How does a binder get a grip on a surface that is part oily and part polar? The site in question, on a TfoX/Sxy family DNA transformation protein from Actinospicaceae, is made of helical segments and a short loop, with hydrophobic side chains lying among glutamines, glutamates and arginines. Covering the hydrophobic groups is generally favorable, but their polar neighbors need new partners if they are to give up water.

The target sequence: MGTVIHGLSIDRAVNIGPVLSARLRSVGIESLEQLKRQGALEVWQLIAEQTPPEECVHTLLALEGAIRATRWTAIDQAERDRLVAAAGLDG

The starting binder, a 114-residue nanobody: QVQLQESGGGLVQAGGSLRLSCAASGSISDAIAVGWYRQAPGKQREFVAISFRSFENYAGSVKGRFTISRDNAKNTVYLQMNSLEPEDTAVYYCNVKIGGRSYWGQGTQVTVSA

The two are predicted to dock like this:
């Protein structure tokens, strides 16, 4: 690639498929560095309106996994529970 | 219900400046985000700027030239647009996110001539 990118393009980050990538770009998140700067919970709140209710937990965890450069299923259960609770999704 | 009305658009020569205003019919102090989007003829609406609490994000094409701000006391969101280019020509829409809901204005036309 001949293009210099400040941080990995968001559509190439772990856990980020085409649909989630489009939602992130709609709120100005175009790179992994930008996602890291804002944080998973804040970015999740920005795109929540676009996210079907049944995808909310998965989306939150996908964003956190992307920040950690790991599959979201590799985040330990205690940490996943804390994130879900912080988002008000535990129920 | 919050109604939004944009103003301040118009015709400007390249290199010029415009300040867009978005007046809200109710309080925006509880908004989790305020933003600006634009749509050129034949294109999809695209993100321009968003302010989330104390953080702001801009589309790469406008970064350094455009500044979003808000005045909660006046229930108004602003977009300062400097160094305008013909490619900035579009209808600009204000967006406010409150209580899990998005509110949109009707849009204001910005036309930048070469």
């Amino acid at each position: 690639m001949g293009t210099v990118i400040h941080g990995l393009s968001i559509d190439r980050a772990v856990n980020i498929g085409p649909v989630l990538s489009a939602r992130l770009r709609s709120v100005g998140i175009e790179s992994l560095e930008q996602l890291k700067r804002q944080g998973a919970l804040e970015v999740w709140q920005l795109i929540a309106e676009q996210t079907p209710p049944e995808e909310c937990v998965h989306t939150l965890l996908a964003l956190e996994g992307a920040i950690r450069a790991t599959r979201w299923t590799a985040i330990d259960q205690a940490e996943r529970d804390r994130l879900v609770a912080a988002a008000g999704l535990d129920g | 219900q919050v109604q939004l009305q944009e103003s301040g658009g118009g015709l400007v020569q390249a290199g010029g400046s415009l300040r867009l205003s978005c007046a809200a019919s109710g309080s925006i102090s509880d908004a989790i985000a305020v933003g600006w989007y634009r749509q050129a003829p034949g294109k999809q609406r695209e993100f321009v700027a968003i302010s989330f609490r104390s953080f702001e994000n801009y589309a790469g094409s406008v970064k350094g030239r455009f500044t979003i701000s808000r005045d909660n006391a006046k229930n108004t969101v602003y977009l300062q647009m400097n160094s305008l280019e013909p490619e900035d020509t579009a209808v600009y829409y204000c967006n406010v996110k409150i209580g899990g809901r998005s509110y949109w204005g009707q849009g204001t036309q910005v036309t930048v001539s070469a």

Every structure below is computed rather than measured, and so is every gain, loss or tie in binding. Each variant adds one mutation to the best design so far, called the reference. Numbering runs sequentially along each chain, with no antibody scheme, and CDR1, CDR2 and CDR3 are the nanobody's variable loops.

## Ser102Met

The Ser102Met variant is predicted to bind less avidly than the reference, here the starting design. The mutation swaps a small hydroxyl side chain in CDR3 for a long, flexible thioether. Neither design settles convincingly on the target, so contacts cannot explain the drop. Serine stays.

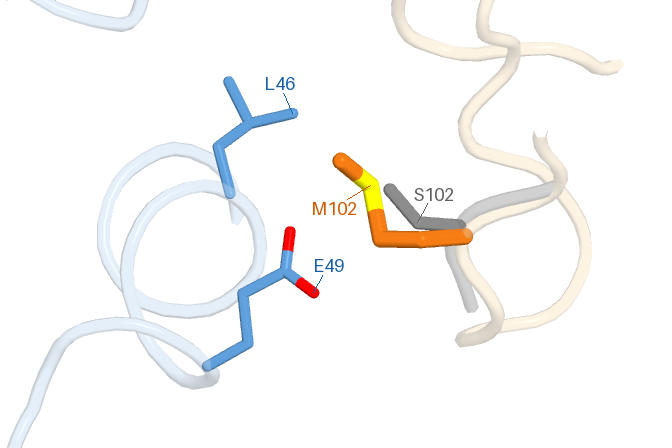
Ser102Met near the target's Leu46 and Glu49, with the old binder laid onto the new pose, the old side chain in gray, the new one in orange and target residues in blue. Only one of the repeated predictions is pictured each time, with dashes for its possible hydrogen bonds; the text counts only contacts that most of the models share.

## Asn57Trp

Checked in silico, Asn57Trp looks like a downgrade. It puts a bulky indole in place of a small amide in CDR2. The binder's placement is uncertain both before and after, which leaves the cause open, and the mutation is dropped.

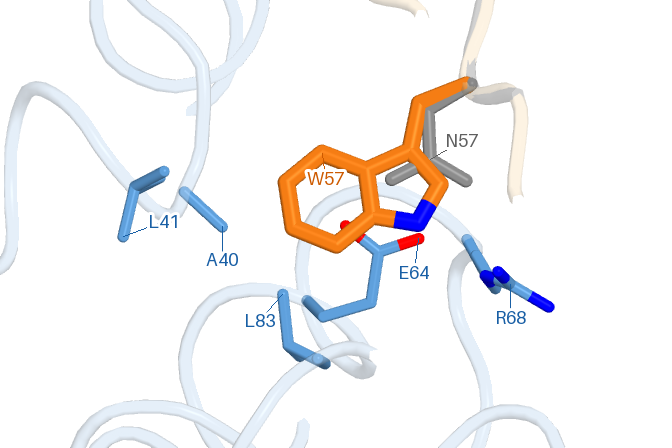
Asn57Trp, with the old binder laid onto the new pose, among the target's Ala40, Leu41, Glu64, Arg68 and Leu83.

## Phe55Trp

The Phe55Trp variant's affinity is estimated to be higher than the reference's. The binder now takes up a well-defined position, with this CDR2 tryptophan lying against the target's Ile29, Gln38 and Leu46. Indole offers more surface than a phenyl ring and adds a hydrogen bond donor, which plausibly suits a patch of aliphatic and amide side chains. This variant becomes the reference.

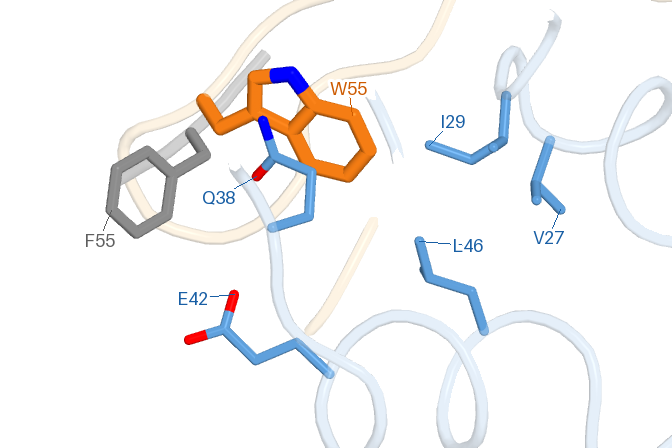
Phe55Trp with the target's Val27, Ile29, Gln38, Glu42 and Leu46.

## Ser102His

Bearing Ser102His, the binder is predicted to bind far less strongly. In the reference, its Ser102 makes both a backbone and a side-chain hydrogen bond to the target's Glu49. With histidine, no reliable arrangement of the complex emerges. Methionine also fares worse here, so a small hydroxyl side chain may fit where larger ones do not. Serine is retained.

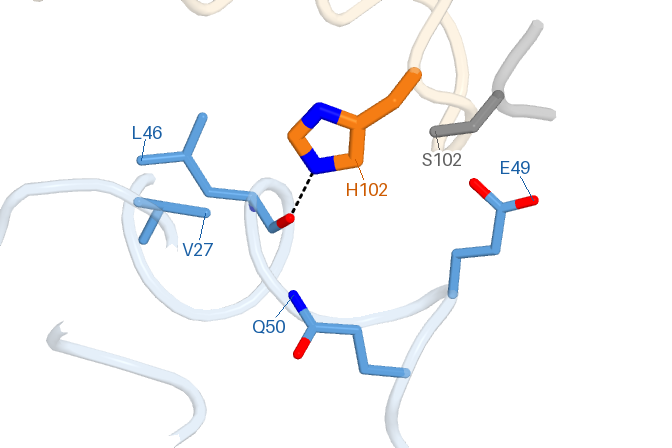
Ser102His with the target's Val27, Leu46, Glu49 and Gln50.

## Ile32Leu

The Ile32Leu variant is expected to bind about as well as the reference. This CDR1 isoleucine has no consistent contact with the target at this stage, whereas leucine, branched one carbon farther out, rests on the target's Gln45 and Leu46. The added contact brings no clear benefit, and the reference stands.

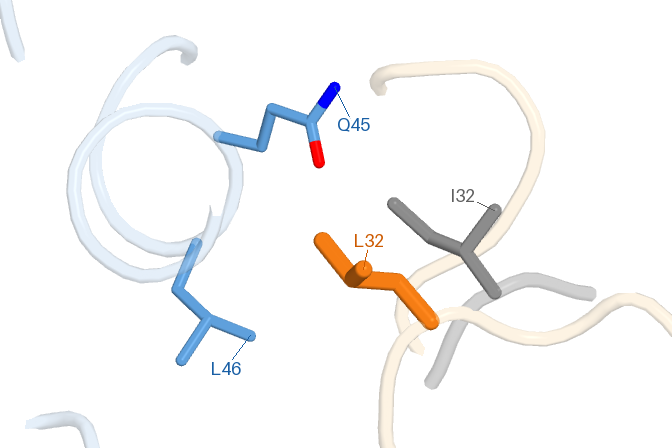
Ile32Leu beside the target's Gln45 and Leu46.

## Gly100Thr

In silico, Gly100Thr looks like a major upgrade. The CDR3 glycine only grazes the target's Glu49, while threonine nestles against Trp44, Gln45 and Ala48 on a target helix. The new packing, perhaps helped by a stiffer loop, apparently outweighs the loss of a salt bridge between the binder's Lys97 and the target's Glu49. Thr100 joins Trp55 in the reference.

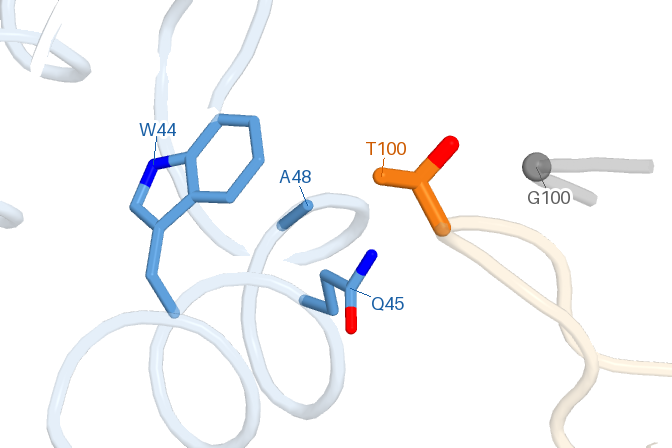
Gly100Thr with the target's Trp44, Gln45 and Ala48.

## Ile32Val

The estimated affinity of the Ile32Val variant is lower than the reference's. With Thr100 in place, the binder's Ile32 now sits against the target's Gln45 and Leu46. Valine, one carbon smaller, keeps Leu46 but trades Gln45 for the target's Glu42. The shorter side chain probably covers this part of the helix less well, and isoleucine stays.

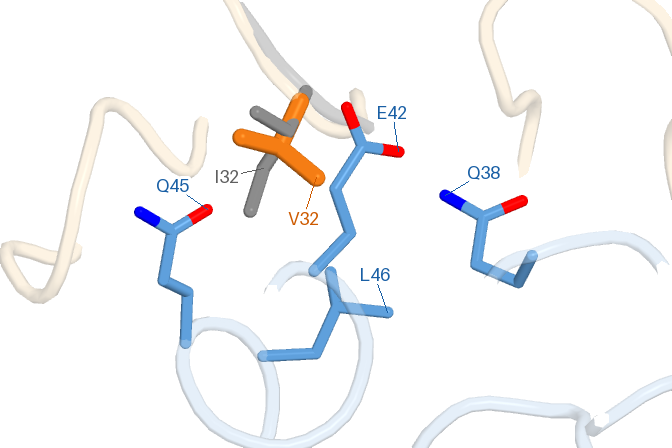
Ile32Val with the target's Gln38, Glu42, Gln45 and Leu46.

## Trp55Gln

With Trp55Gln, the modelled binder holds the target less strongly. In the current reference, Trp55 lies across the target's Ile29, Gln34 and Arg37 and hydrogen bonds to its Gln38. Glutamine hydrogen bonds to both Arg37 and Gln38 and still leans on Arg37, but it gives up Ile29 and Gln34. Extra polar bonding seems unable to replace the ring's broad surface, so tryptophan remains.

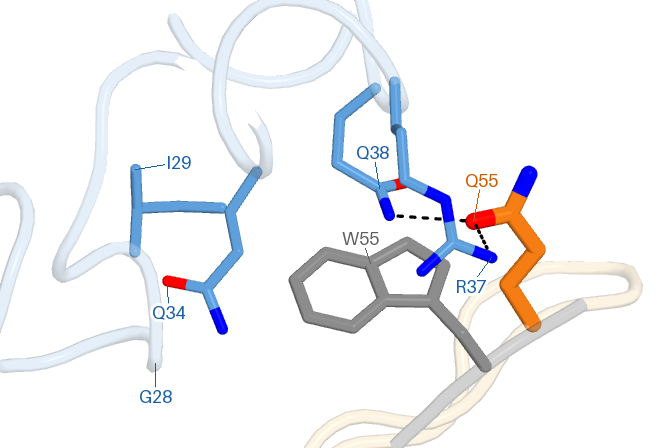
Trp55Gln with the target's Gly28, Ile29, Gln34, Arg37 and Gln38.

## Trp55Phe

The Trp55Phe variant, which restores the starting residue, is predicted to bind much less avidly than the reference. Phenylalanine still meets the target's Gln34 and Arg37, but it loses Ile29 and has no NH to offer Gln38. An aromatic ring alone appears insufficient, and the reference keeps its indole.

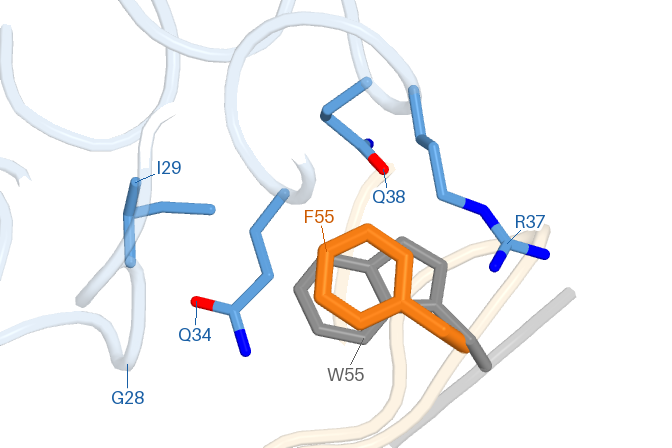
Trp55Phe beside the target's Gly28, Ile29, Gln34, Arg37 and Gln38.

## Asn57Lys

By computation, Asn57Lys looks like a severe downgrade. The binder's Asn57 hydrogen bonds to the backbone of Gly28 in the target's loop, and with lysine the binder no longer finds a dependable placement. Like tryptophan earlier, lysine may be too large for a position so close to the target's main chain. It is discarded.

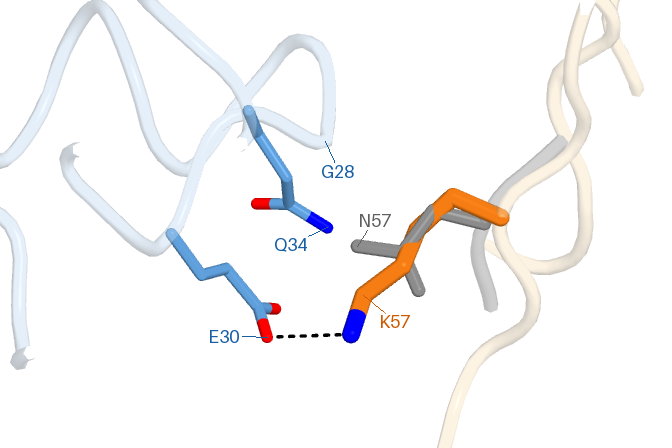
Asn57Lys with the target's Gly28, Glu30 and Gln34.

## Lys97Thr

The Lys97Thr variant's affinity is estimated to fall below the reference's. Either residue at this CDR3 position touches the target's Leu46, but contacts shift elsewhere. The binder's Ile32 and Phe47 pick up the target's Glu42 and Val27, respectively, while its framework Tyr37 loses a hydrogen bond to the backbone of the target's Ser26. That loss may account for the decline. Lysine stays.

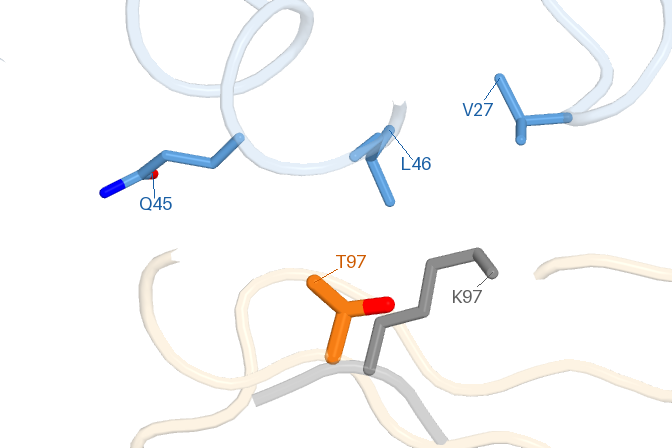
Lys97Thr with the target's Val27, Gln45 and Leu46.

## Asn57Ser

Carrying Asn57Ser, the binder is predicted to bind more strongly. Serine preserves the hydrogen bond to the backbone of the target's Gly28 and also fits snugly against that residue. Glycine leaves its main chain exposed, and a short donor can probably approach it more closely, a reading consistent with the losses for tryptophan and lysine. Ser57 is carried into the reference.

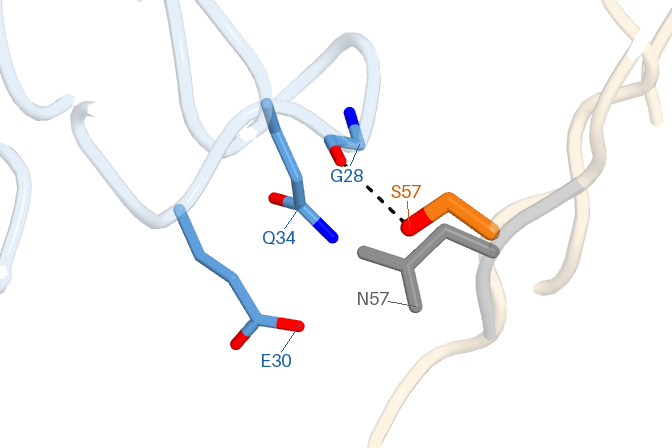
Asn57Ser beside the target's Gly28, Glu30 and Gln34.

## Ala33Ile

The Ala33Ile variant is expected to bind far less avidly than the reference. This CDR1 alanine just brushes the target's Leu46, and with isoleucine the complex has no well-defined arrangement. A light contact need not mean spare room: the branched side chain may crowd the interface or the binder's own loops. Alanine is kept.

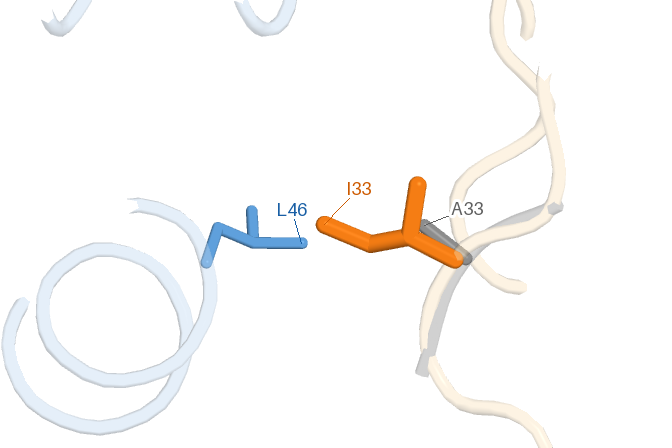
Ala33Ile near the target's Leu46, with the variant laid onto the earlier design's pose.

## Phe52Trp

Checked in silico, Phe52Trp comes out as a large step down. In CDR2, Phe52 presses on the target's Ile29, Gln38 and Leu46, and tryptophan exchanges Ile29 for Glu42. The binder's Trp55 now touches Gln38 without hydrogen bonding to it, and its Thr100 loses the target's Gln45. The larger ring seems to unsettle an existing fit, so phenylalanine stays.

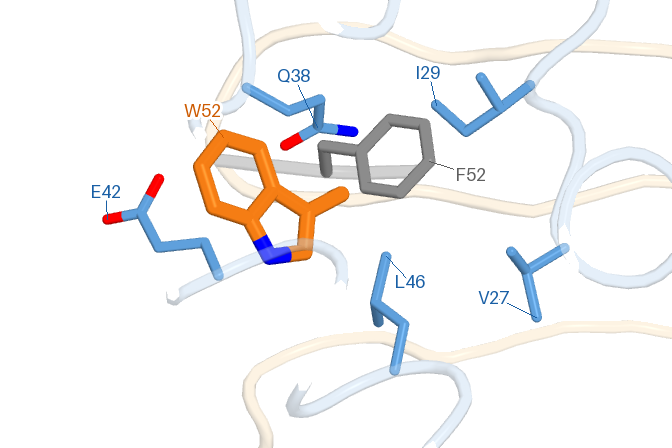
Phe52Trp with the target's Val27, Ile29, Gln38, Glu42 and Leu46.

## Ile50Ser

The Ile50Ser variant's affinity is estimated to be far lower than the reference's. This CDR2 isoleucine makes a hydrophobic contact with the target's Val27, which serine scarcely reaches. The binder's Phe47 gains contact with Val27, but apparently cannot make up for the missing aliphatic surface. The reference is unchanged.

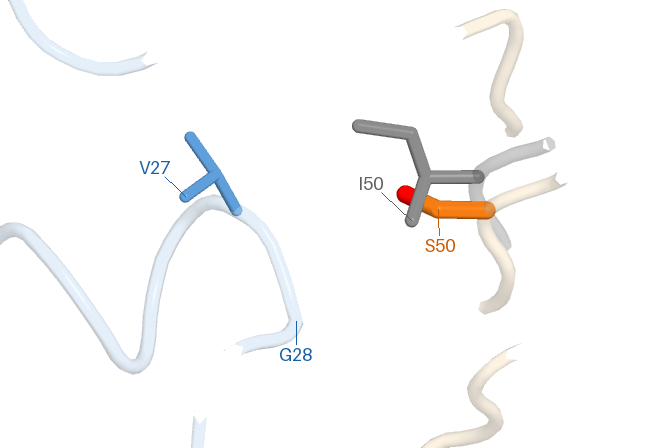
Ile50Ser with the target's Val27 and Gly28.

## Trp55Glu

Bearing Trp55Glu, the binder is computed to bind much less strongly. Glutamate forms a salt bridge with the target's Arg37 and keeps a hydrogen bond to Gln38, but the indole's packing on Ile29, Gln34 and Arg37 disappears. The binder's Phe52 also loses the target's Ile29, and its Thr100 loses Gln45. New contacts, from the binder's Phe47 to the target's Val27 and from its Phe52 and Arg53 to the target's Glu42, do not appear to compensate. Tryptophan stays.

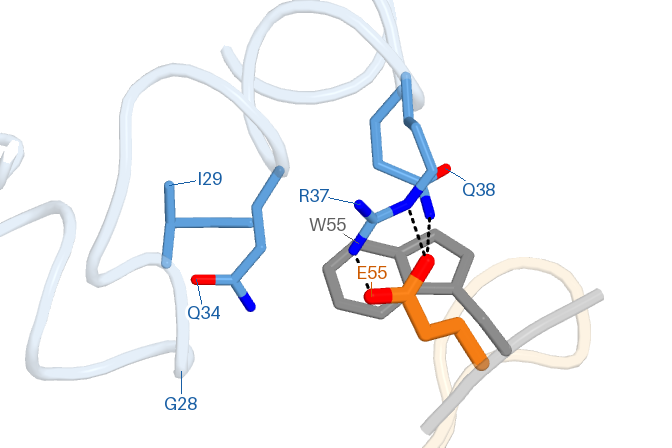
Trp55Glu among the target's Gly28, Ile29, Gln34, Arg37 and Gln38.

## Thr100Glu

The Thr100Glu variant is predicted to bind less avidly than the reference. Glutamate retains threonine's contacts with the target's Trp44 and Ala48 but loses Gln45. A compact, branched side chain probably suits this helix face better than a flexible, charged one, or than glycine's lack of any. Threonine is retained.

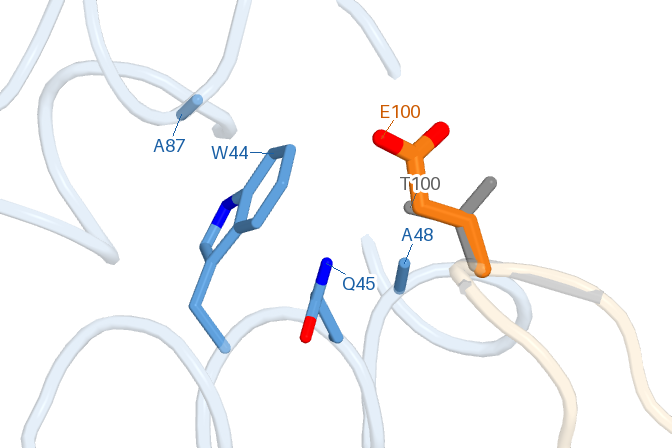
Thr100Glu with the target's Trp44, Gln45, Ala48 and Ala87.

## Ile50Trp

In silico, Ile50Trp looks like a steep downgrade. Where isoleucine rests on the target's Val27, tryptophan leaves the binder without a credible position on the target. Together with the serine result, this suggests that the spot calls for a hydrophobic side chain of moderate size. The mutation is dropped.

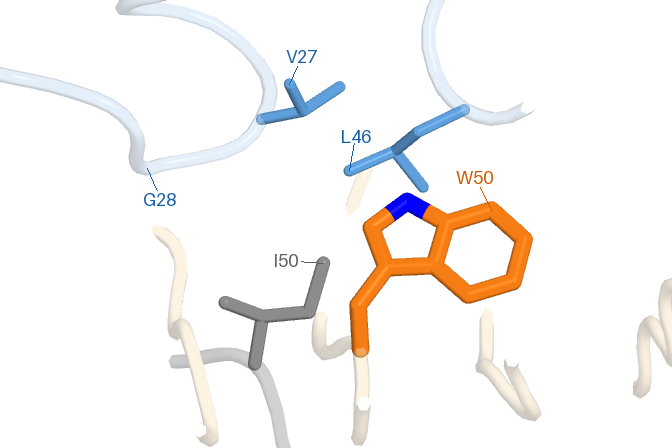
Ile50Trp with the target's Val27, Gly28 and Leu46.

## Arg101Phe

The Arg101Phe variant's affinity is estimated to be close to the reference's. This CDR3 arginine only skims the target's Glu49, and phenylalanine makes no lasting contact. Around Glu49, the binder's Lys97 gains a salt bridge and its Trp104 a hydrogen bond, while its Ser102 exchanges a backbone hydrogen bond for packing. These shifts may roughly cancel, and arginine stays.

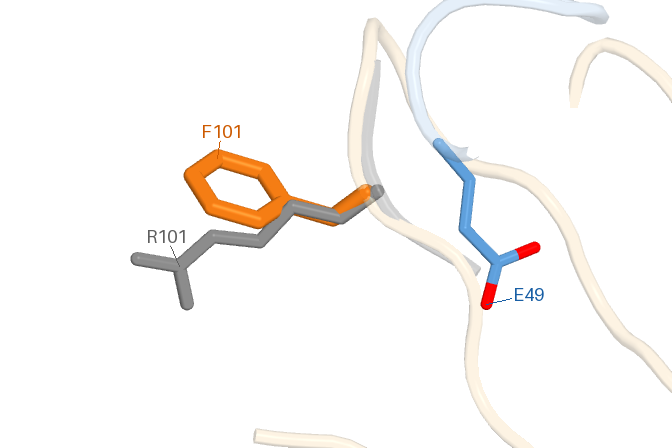
Arg101Phe near the target's Glu49.

## What this target wants

The best design combines Phe55Trp, Asn57Ser and Gly100Thr. It is predicted to bind far better than the starting nanobody, with a confidently modelled interface.

Its sequence: QVQLQESGGGLVQAGGSLRLSCAASGSISDAIAVGWYRQAPGKQREFVAISFRSWESYAGSVKGRFTISRDNAKNTVYLQMNSLEPEDTAVYYCNVKIGTRSYWGQGTQVTVSA

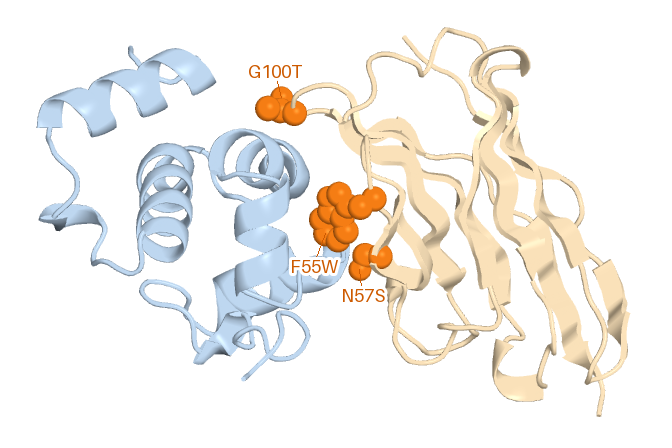
The whole final complex, with the target in pale blue, the binder in pale orange and the side chains that differ from the start as orange spheres.

The predictions favor a binder that covers the target's Val27, Ile29 and Leu46 with hydrophobic side chains of well-matched size. In CDR2, that means a medium aliphatic residue at position 50 and a phenyl ring at 52. At 55 they favor tryptophan, which combines broad packing with a hydrogen bond to the target's Gln38, and at 57 a small hydrogen bond donor against the backbone of the target's Gly28.

Along the target's helix from Glu42 to Glu49, they favor a compact threonine at binder position 100, isoleucine at 32, lysine at 97 and serine at 102, which hydrogen bonds to Glu49. The binder's Arg53 forms a salt bridge with the target's Glu42, and its framework Tyr37 and Phe47 engage the target around Ser26, though no variant tests these residues directly.

The changes to avoid, by these predictions, are extra bulk at binder positions 33, 50, 52, 57 and 102, smaller side chains at 32, 50, 55 and 97, and glutamate at 55 or 100. On this surface, a new salt bridge or hydrogen bond is not expected to repay the loss of well-fitted packing.